# Fitting a helical minibinder to a Spo0A homolog

How does a small helix cover a surface that is both oily and charged? This site, on a bacterial Stage 0 sporulation protein A homolog, mixes aromatic rings with lysines and glutamates. Rings favor nonpolar company, while charges need a partner or continued access to water.

Target sequence: MKKLRALIIEDEQPAREELKYLLQEYEDIEVVGEADNGITGLHLIEKLKPDVIFLDINIPKIHGCELARHISAVSEIGKPPFVVFVTAYDIHAIDAFEIGVVDYLLKPISHHRLYKTLEKIRSLYKETEIPIRKLAVEKNERIKLLDLEEIVFAEAHEGNVLINTKNETFIYKGTIKSLEEKLKDRGFFRVQKSYIVNLNKIAEILPWFKGTYWLVMEDNKKTQIPVSKSQIKELKALLGLDRET

Starting binder sequence: KEEEIDKLEDIVIELLQDAMLALQRARNEAEAGDHSRESQERYRRNIRKAIILIAIAIAVLKIIYEIANQ

Predicted complex (target, then binder):
Amino acid sequence: MKKLRALIIEDEQPAREELKYLLQEYEDIEVVGEADNGITGLHLIEKLKPDVIFLDINIPKIHGCELARHISAVSEIGKPPFVVFVTAYDIHAIDAFEIGVVDYLLKPISHHRLYKTLEKIRSLYKETEIPIRKLAVEKNERIKLLDLEEIVFAEAHEGNVLINTKNETFIYKGTIKSLEEKLKDRGFFRVQKSYIVNLNKIAEILPWFKGTYWLVMEDNKKTQIPVSKSQIKELKALLGLDRET
Amino acid sequence: KEEEIDKLEDIVIELLQDAMLALQRARNEAEAGDHSRESQERYRRNIRKAIILIAIAIAVLKIIYEIANQ
């Protein structure tokens, strides 16, 4: 799981430590830097490329509102970095909206308000991720970009990793392990040391000796692929086959 | 004794799975209609691989049979 990279810009050390302590409760948040003034803050934004910035309005050198306006002017709306004000003062909602910050937190920061703010950031961050729906493969020394939806299964065979579509085979330059990592959480599953299948392209599941199974794939050849004993339980769970029939 | 037979059976199953994969590859070569020397060599390699794997599976089955008759 990719972590949201957070930068804290706050001139008071106790306040920085309090926010860091609260953020430690969240495994998907990593504080990658801290700044105690707006100029250092601006430098770290450029250097670290954070996803979210917790920004005190009253910081030395560059006022937090001016820093937030600068960030908004050079960023695309709805894209990282997302700015959250952290302030001791109740700010007018119209002013925060015109600056383009995502949310604001009143000090002392409540756990409930931080949770709500992080939910909002997670939702916005998810919308900015454009999943790569293509895999770079080769055929006849040319690189092609296959839609993942076209892939029926991948096979490691004779030193190559082969990508099989309905009626065509391509070469993936990499290991089957690296391919497995690229396809993680994309509807693909490694059923055997040499095979990764598209779960949406399994046509049939055939029981075999001693509780083993073969998959019939949705390619034109109806390729049959054995499932390793160690992968059977997880495959059944992924396909909803744990029920008694 | 029964645990030993169970492990040997798993080995036979894996050998037969690999043999069936080789035979599937040989069938695919034949059905593609590619009559090149390279395609014919791939077909023969897959048939030979299947023969070797089946021969090994037979040897393991013979060991299972001998253990079962002790």
């Amino acid at each position: 799981m990719k972590k949201l990279r957070a930068l804290i810009i706050e001139d008071e050390q106790p306040a920085r430590e309090e926010l860091k302590y609260l953020l430690q409760e969240y495994e998907d948040i990593e504080v990658v830097g801290e700044a105690d003034n707006g100029i250092t803050g601006l430098h770290l934004i450029e250097k670290l490329k954070p996803d979210v910035i917790f920004l005190d309005i009253n910081i030395p050198k560059i006022h937090g509102c001016e820093l937030a306006r600068h960030i908004s002017a050079v960023s695309e709306i709805g894209k990282p970095p997302f700015v959250v004000f952290v302030t001791a003062y109740d700010i007018h909602a119209i002013d925060a909206f015109e600056i383009g910050v995502v949310d604001y937190l009143l000090k002392p920061i409540s756990h409930h308000r931080l949770y709500k703010t992080l939910e909002k950031i997670r939702s916005l961050y998810k919308e900015t991720e454009i999943p790569i729906r293509k895999l770079a493969v080769e055929k006849n020394e040319r690189i092609k970009l296959l839609d993942l939806e076209e892939i029926v299964f991948a096979e490691a065979h004779e030193g190559n990793v082969l990508i099989n579509t309905k009626n065509e085979t391509f070469i993936y330059k990499g290991t089957i392990k690296s391919l497995e990592e690229k396809l993680k959480d994309r509807g693909f599953f490694r059923v055997q040391k040499s095979y990764i299948v598209n779960l949406n392209k399994i046509a049939e599941i055939l029981p075999w000796f001693k509780g083993t199974y073969w998959l019939v794939m949705e390619d034109n050849k109806k390729t049959q692929i054995p499932v390793s004993k160690s992968q059977i339980k997880e495959l059944k769970a992924l396909l909803g086959l744990d029920r008694e029939t | 004794k029964e645990e030993e037979i169970d492990k040997l059976e798993d080995i036979v199953i894996e050998l037969l799975q690999d043999a069936m994969l080789a035979l599937q590859r040989a069938r695919n070569e034949a059905e593609a209609g590619d009559h090149s020397r390279e395609s014919q060599e791939r077909y023969r390699r897959n048939i030979r691989k299947a023969i070797i794997l089946i021969a090994i599976a037979i040897a393991v089955l013979k060991i299972i049979y001998e253990i079962a008759n002790q």

Every structure and outcome here comes from computer prediction, and none has been checked by experiment. Substitutions are always in the 70-residue binder, and all residues numbered above 70 belong to the target.

## Helix 1 and the target's strands

Step 1. What follows from changing Leu15 to Tyr, Leu16 to Ala and Arg25 to His, all in helix 1?

Result: The trio is predicted to strengthen binding and is carried forward. Arg25 forms a salt bridge with the target's Glu155, rests against His157 and hydrogen-bonds to Tyr195. His25 gives up the bridge and the Tyr195 bond, but hydrogen-bonds to Glu155 and lies against both it and His157. Ala16 settles onto Trp208, which leucine only grazes, while position 15 has no lasting contact either way. The binder's Gln24 stops packing against Gln224. Shorter side chains may fit more closely, but no single substitution can take the credit.

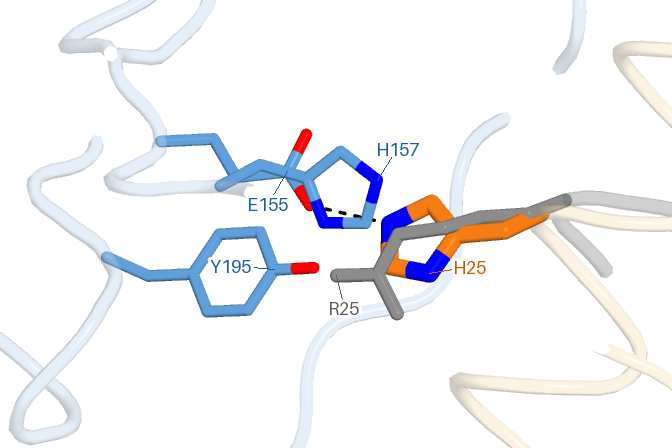
Arg25 to His beside Glu155, His157 and Tyr195, with the old side chain gray, the new one orange and target residues blue. The close-ups each come from a single predicted structure, whose polar contacts are dashed; the text counts only contacts that most of the models share.

Step 2. What about Ser39 to Ala, in helix 2?

Result: The substitution is predicted to be tolerated, without gain, so serine stays. Alanine generally suits helices, but neither residue engages the target consistently.

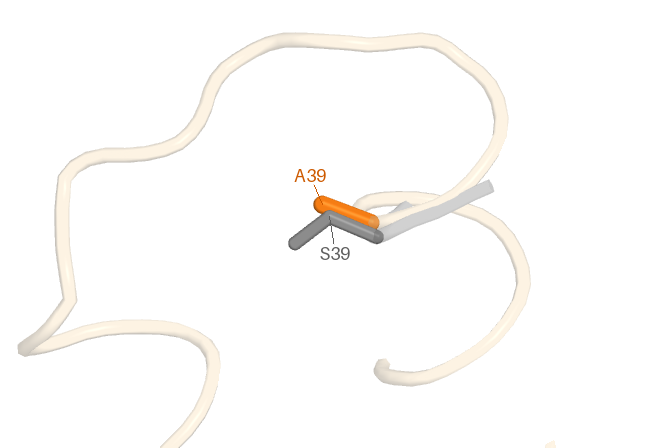
Ser39 to Ala, with no target residue near enough to draw.

Step 3. How does helix 1 respond to Gln17 to Glu, Gln24 to Asn and Asn28 to Glu?

Result: This design comes out behind the best design so far in the prediction and is dropped. Gln17 lies across Trp208, Trp214 and Pro226; glutamate loses Trp208, as does the binder's Ile13. Gln24 rests on Thr223 and hydrogen-bonds to the backbone of Gln224, whereas the shorter asparagine only brushes Trp214 and Gln224. Glu28 trades asparagine's packing on Lys221 for glancing contact with Lys221 and Thr223. Lost reach and a charge beside aromatic rings are both plausible costs.

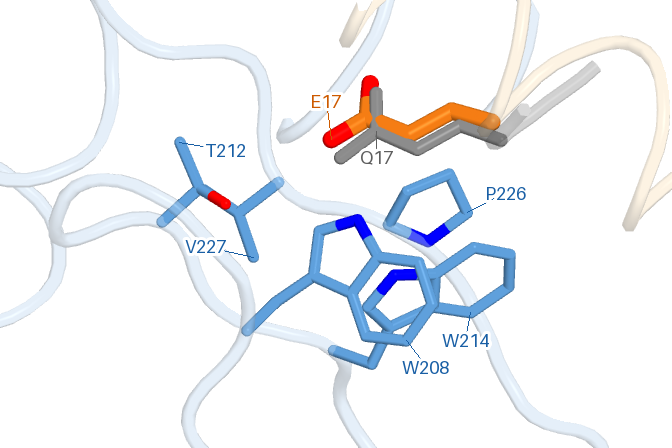
Gln17 to Glu near Trp208, Trp214 and Pro226.

## The Lys221 edge and the periphery

Step 4. What does Asn28 to Phe do, late in helix 1?

Result: Phenylalanine outperforms asparagine in silico and joins the best design so far. It keeps the Lys221 contact and adds Thr223, while Gln24 regains its packing against Gln224. Lysine's hydrocarbon stem and threonine's methyl group offer nonpolar surface, which a broad ring probably covers well.

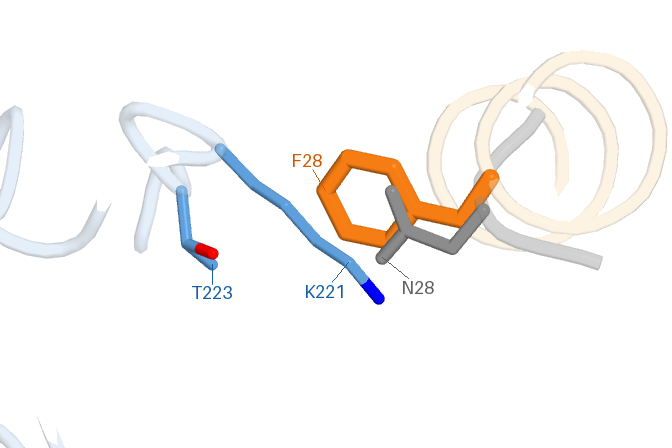
Asn28 to Phe beside Lys221 and Thr223.

Step 5. Does Lys62 to Arg, in helix 2, make a difference?

Result: The prediction is essentially unchanged, and lysine remains. The positive charge is conserved, and neither side chain finds a stable partner on the target.

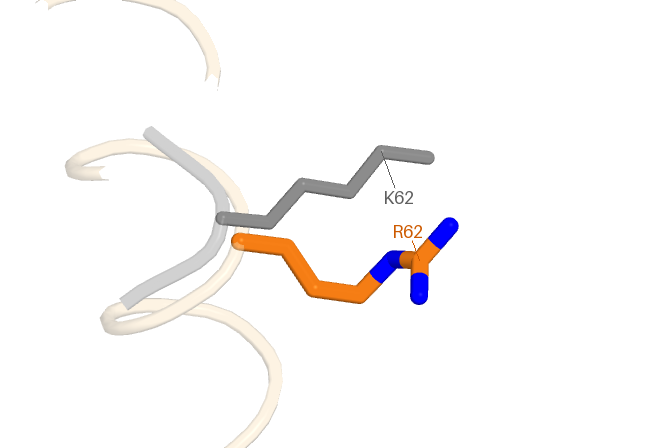
Lys62 to Arg, with no target residue within drawing range.

Step 6. And Asp18 to Glu, in helix 1?

Result: The two come out level in the prediction, so aspartate is retained. Glutamate is one carbon longer, yet both merely skim Gln192.

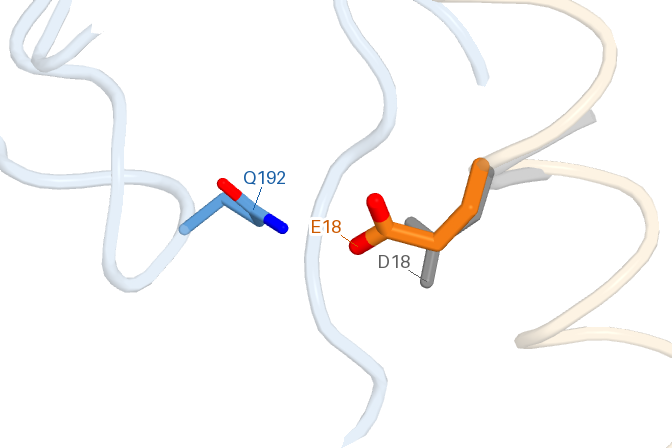
Asp18 to Glu near Gln192.

Step 7. How does Arg27 to Tyr fare, also in helix 1?

Result: It is predicted to be tolerated but no better, and is not adopted. Although next door to Phe28, position 27 makes no sustained target contact with either residue. Adjacent helical side chains point about 100 degrees apart, so neighbors can meet very different surroundings.

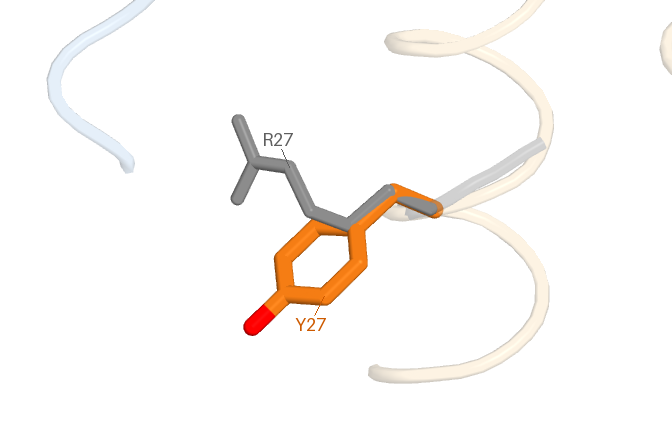
Arg27 to Tyr, with no target residue close enough to show.

Step 8. What happens with Phe28 to Val?

Result: Valine is predicted to bind worse, and phenylalanine stays. Like the original asparagine, valine reaches Lys221 but misses Thr223. Being nonpolar is apparently not enough, and the ring's reach seems to matter.

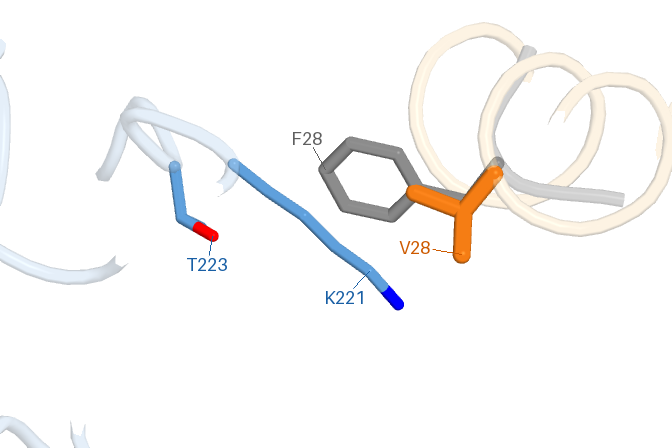
Phe28 to Val beside Lys221 and Thr223.

## The central face and the binder's loop

Step 9. What is the effect of His25 to Gly, in helix 1?

Result: The substitution is predicted to be severely damaging and is discarded. Histidine hydrogen-bonds to Glu155 and leans on His157; with glycine, the binder cannot be placed reliably, so its contacts are unknown. Removing the side chain may cost an anchor, and glycine's flexibility may also loosen the helix.

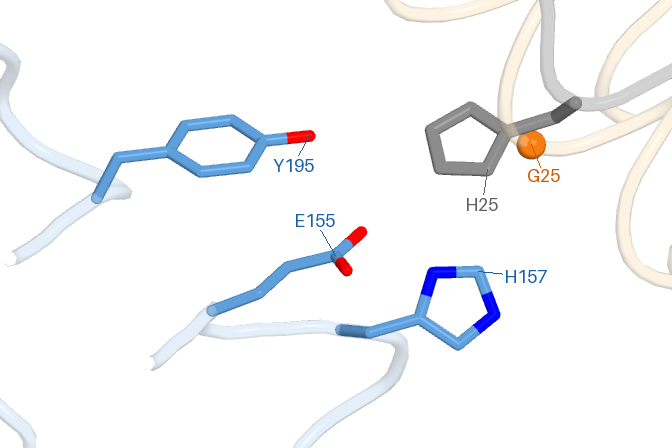
His25 to Gly, with Glu155, His157 and Tyr195 drawn.

Step 10. What about Met20 to Ile, midway along helix 1?

Result: Isoleucine underperforms in silico, so methionine is kept. Both lie against Trp208 and Trp214, but with isoleucine, Gln24 loses its packing on Thr223 and Gln224, and Phe28 slips off Thr223. A side chain branched near the backbone may seat the helix differently from flexible methionine, with effects a turn or two away.

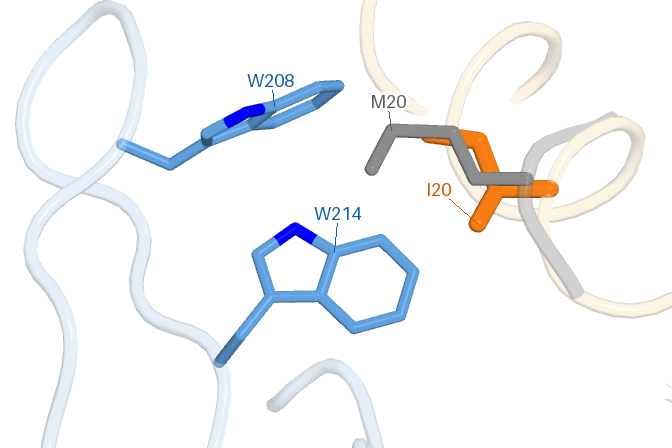
Met20 to Ile against Trp208 and Trp214.

Step 11. Does His35 to Lys, in the binder's loop, alter anything?

Result: Lysine is predicted to be advantageous and becomes part of the best design so far. Neither residue holds any contact with the target, so the contacts leave this gain unexplained.

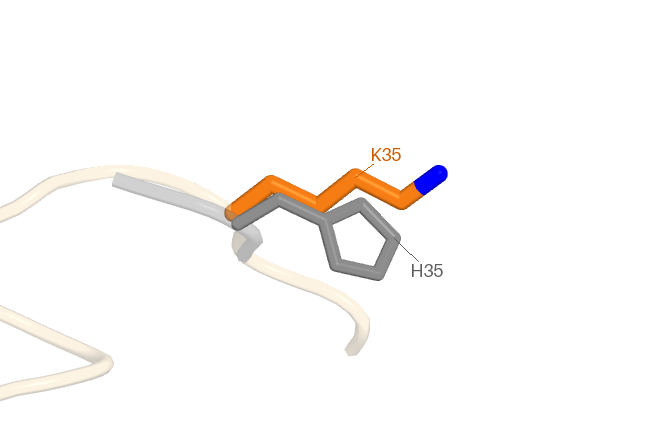
His35 to Lys, with no target residue near enough to appear.

## The Lys210 loop and the aromatic patch

Step 12. What comes of Glu9 to Gln, early in helix 1?

Result: Predicted binding is about the same, and glutamate stays. Glutamine loses the salt bridge to Lys210 but still lies against it. The bridge may be dispensable because the binder's Asp6 and Asp10 also pair with that lysine.

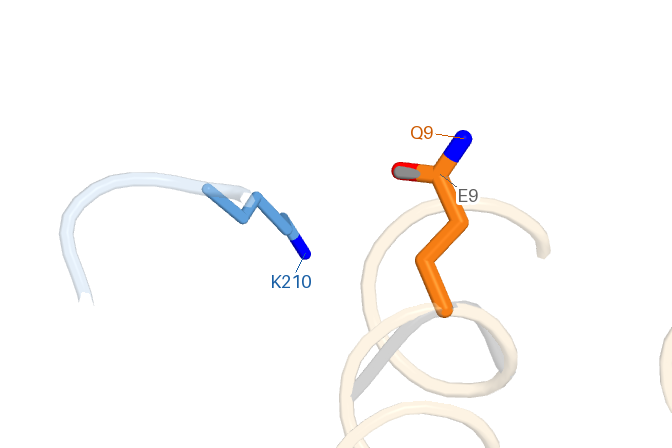
Glu9 to Gln beside Lys210.

Step 13. How do Asp6 to Leu and Ile13 to Thr in helix 1 fare alongside Arg45 to Phe in helix 2?

Result: The design falls far behind in the prediction and is set aside. Leu6 loses aspartate's salt bridge and backbone hydrogen bond to Lys210, and Phe45 loses arginine's bridge to Glu158. Ile13 nestles against Trp208, Phe209 and Lys210, whereas threonine only brushes these and Thr212. Glu9 also stops packing on Lys210, and Asp10 no longer bridges to it. Charge pairing and nonpolar contact erode together, so their shares cannot be separated.

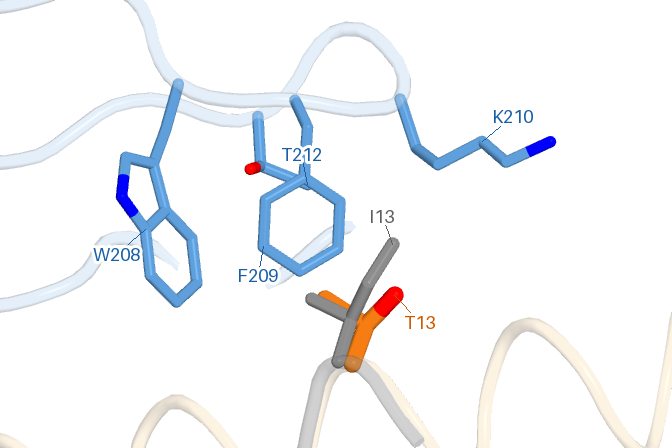
Ile13 to Thr near Trp208, Phe209, Lys210 and Thr212.

Step 14. What about Ile13 to Ala, Gln17 to Arg and Leu21 to Ile, along one face of helix 1?

Result: Together they are predicted to weaken binding greatly, and none is kept. Ala13 retains Phe209 but loses Trp208 and Lys210. Positions 17 and 21 still touch Trp214 and Pro226, but Arg17 loses Trp208 and Ile21 loses Tyr195. Asp6 also forfeits its backbone hydrogen bond to Lys210. Thinner coverage of the aromatic patch is a likely cause, though no one substitution is isolated.

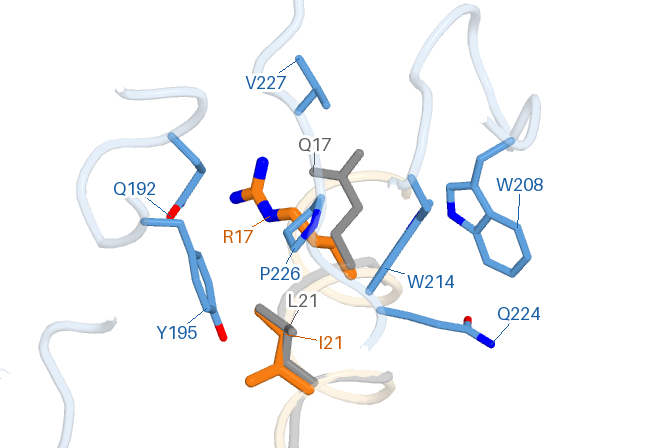
Gln17 to Arg and Leu21 to Ile near Tyr195, Trp208, Trp214 and Pro226.

Step 15. What follows from Asp6 to Ser, Asp10 to Ser and His25 to Lys, all in helix 1?

Result: This combination is predicted to bind worse and is not adopted. Ser6 lets go of Lys210, and Ser10 only grazes Lys229, where aspartate bridges to both lysines. Glu9 loses its packing on Lys210, and Ile13 on Phe209. Lys25 does form a salt bridge with Glu155 and a hydrogen bond to His157, in place of histidine's contacts. Any benefit there may be outweighed by losing the acids, but lysine is not tested alone.

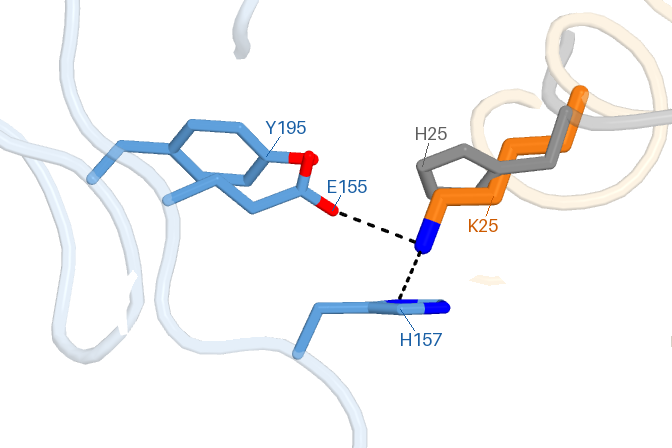
His25 to Lys beside Glu155, His157 and Tyr195.

## What this target wants

The best design overall comes from step 11 and is predicted to bind far better than the start. It carries Leu15 to Tyr, Leu16 to Ala, Arg25 to His, Asn28 to Phe and His35 to Lys.

Final binder sequence: KEEEIDKLEDIVIEYAQDAMLALQHARFEAEAGDKSRESQERYRRNIRKAIILIAIAIAVLKIIYEIANQ

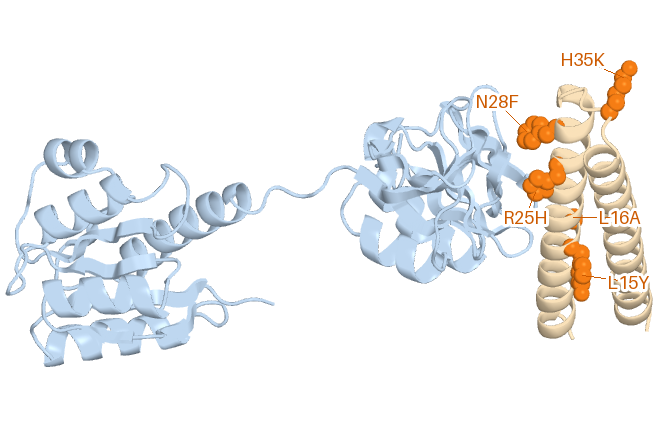
The final complex, with the target pale blue, the binder pale orange and side chains that differ from the start as orange spheres.

The predictions favor a helix whose middle covers the aromatic patch around Tyr195, Trp208, Phe209 and Trp214, using nonpolar Ile13, Ala16, Met20 and Leu21 with neutral Gln17. Further along, they favor Gln24 reaching the backbone of Gln224, His25 bonding to Glu155, and a broad ring at 28 spanning Lys221 and Thr223. Asp6 and Asp10 supply acids for the target's lysines, and Arg45 pairs with Glu158, while position 9 can do without its charge. Lys35 is favored for reasons the contacts do not reveal.

On single substitutions, the predictions argue against glycine at 25, isoleucine at 20 and valine at 28. Less certainly, because they appear only in combinations, they disfavor shrinking residue 13 or 24, putting a charge at 17, branching residue 21 near the backbone, and stripping the charges from 6, 10 and 45.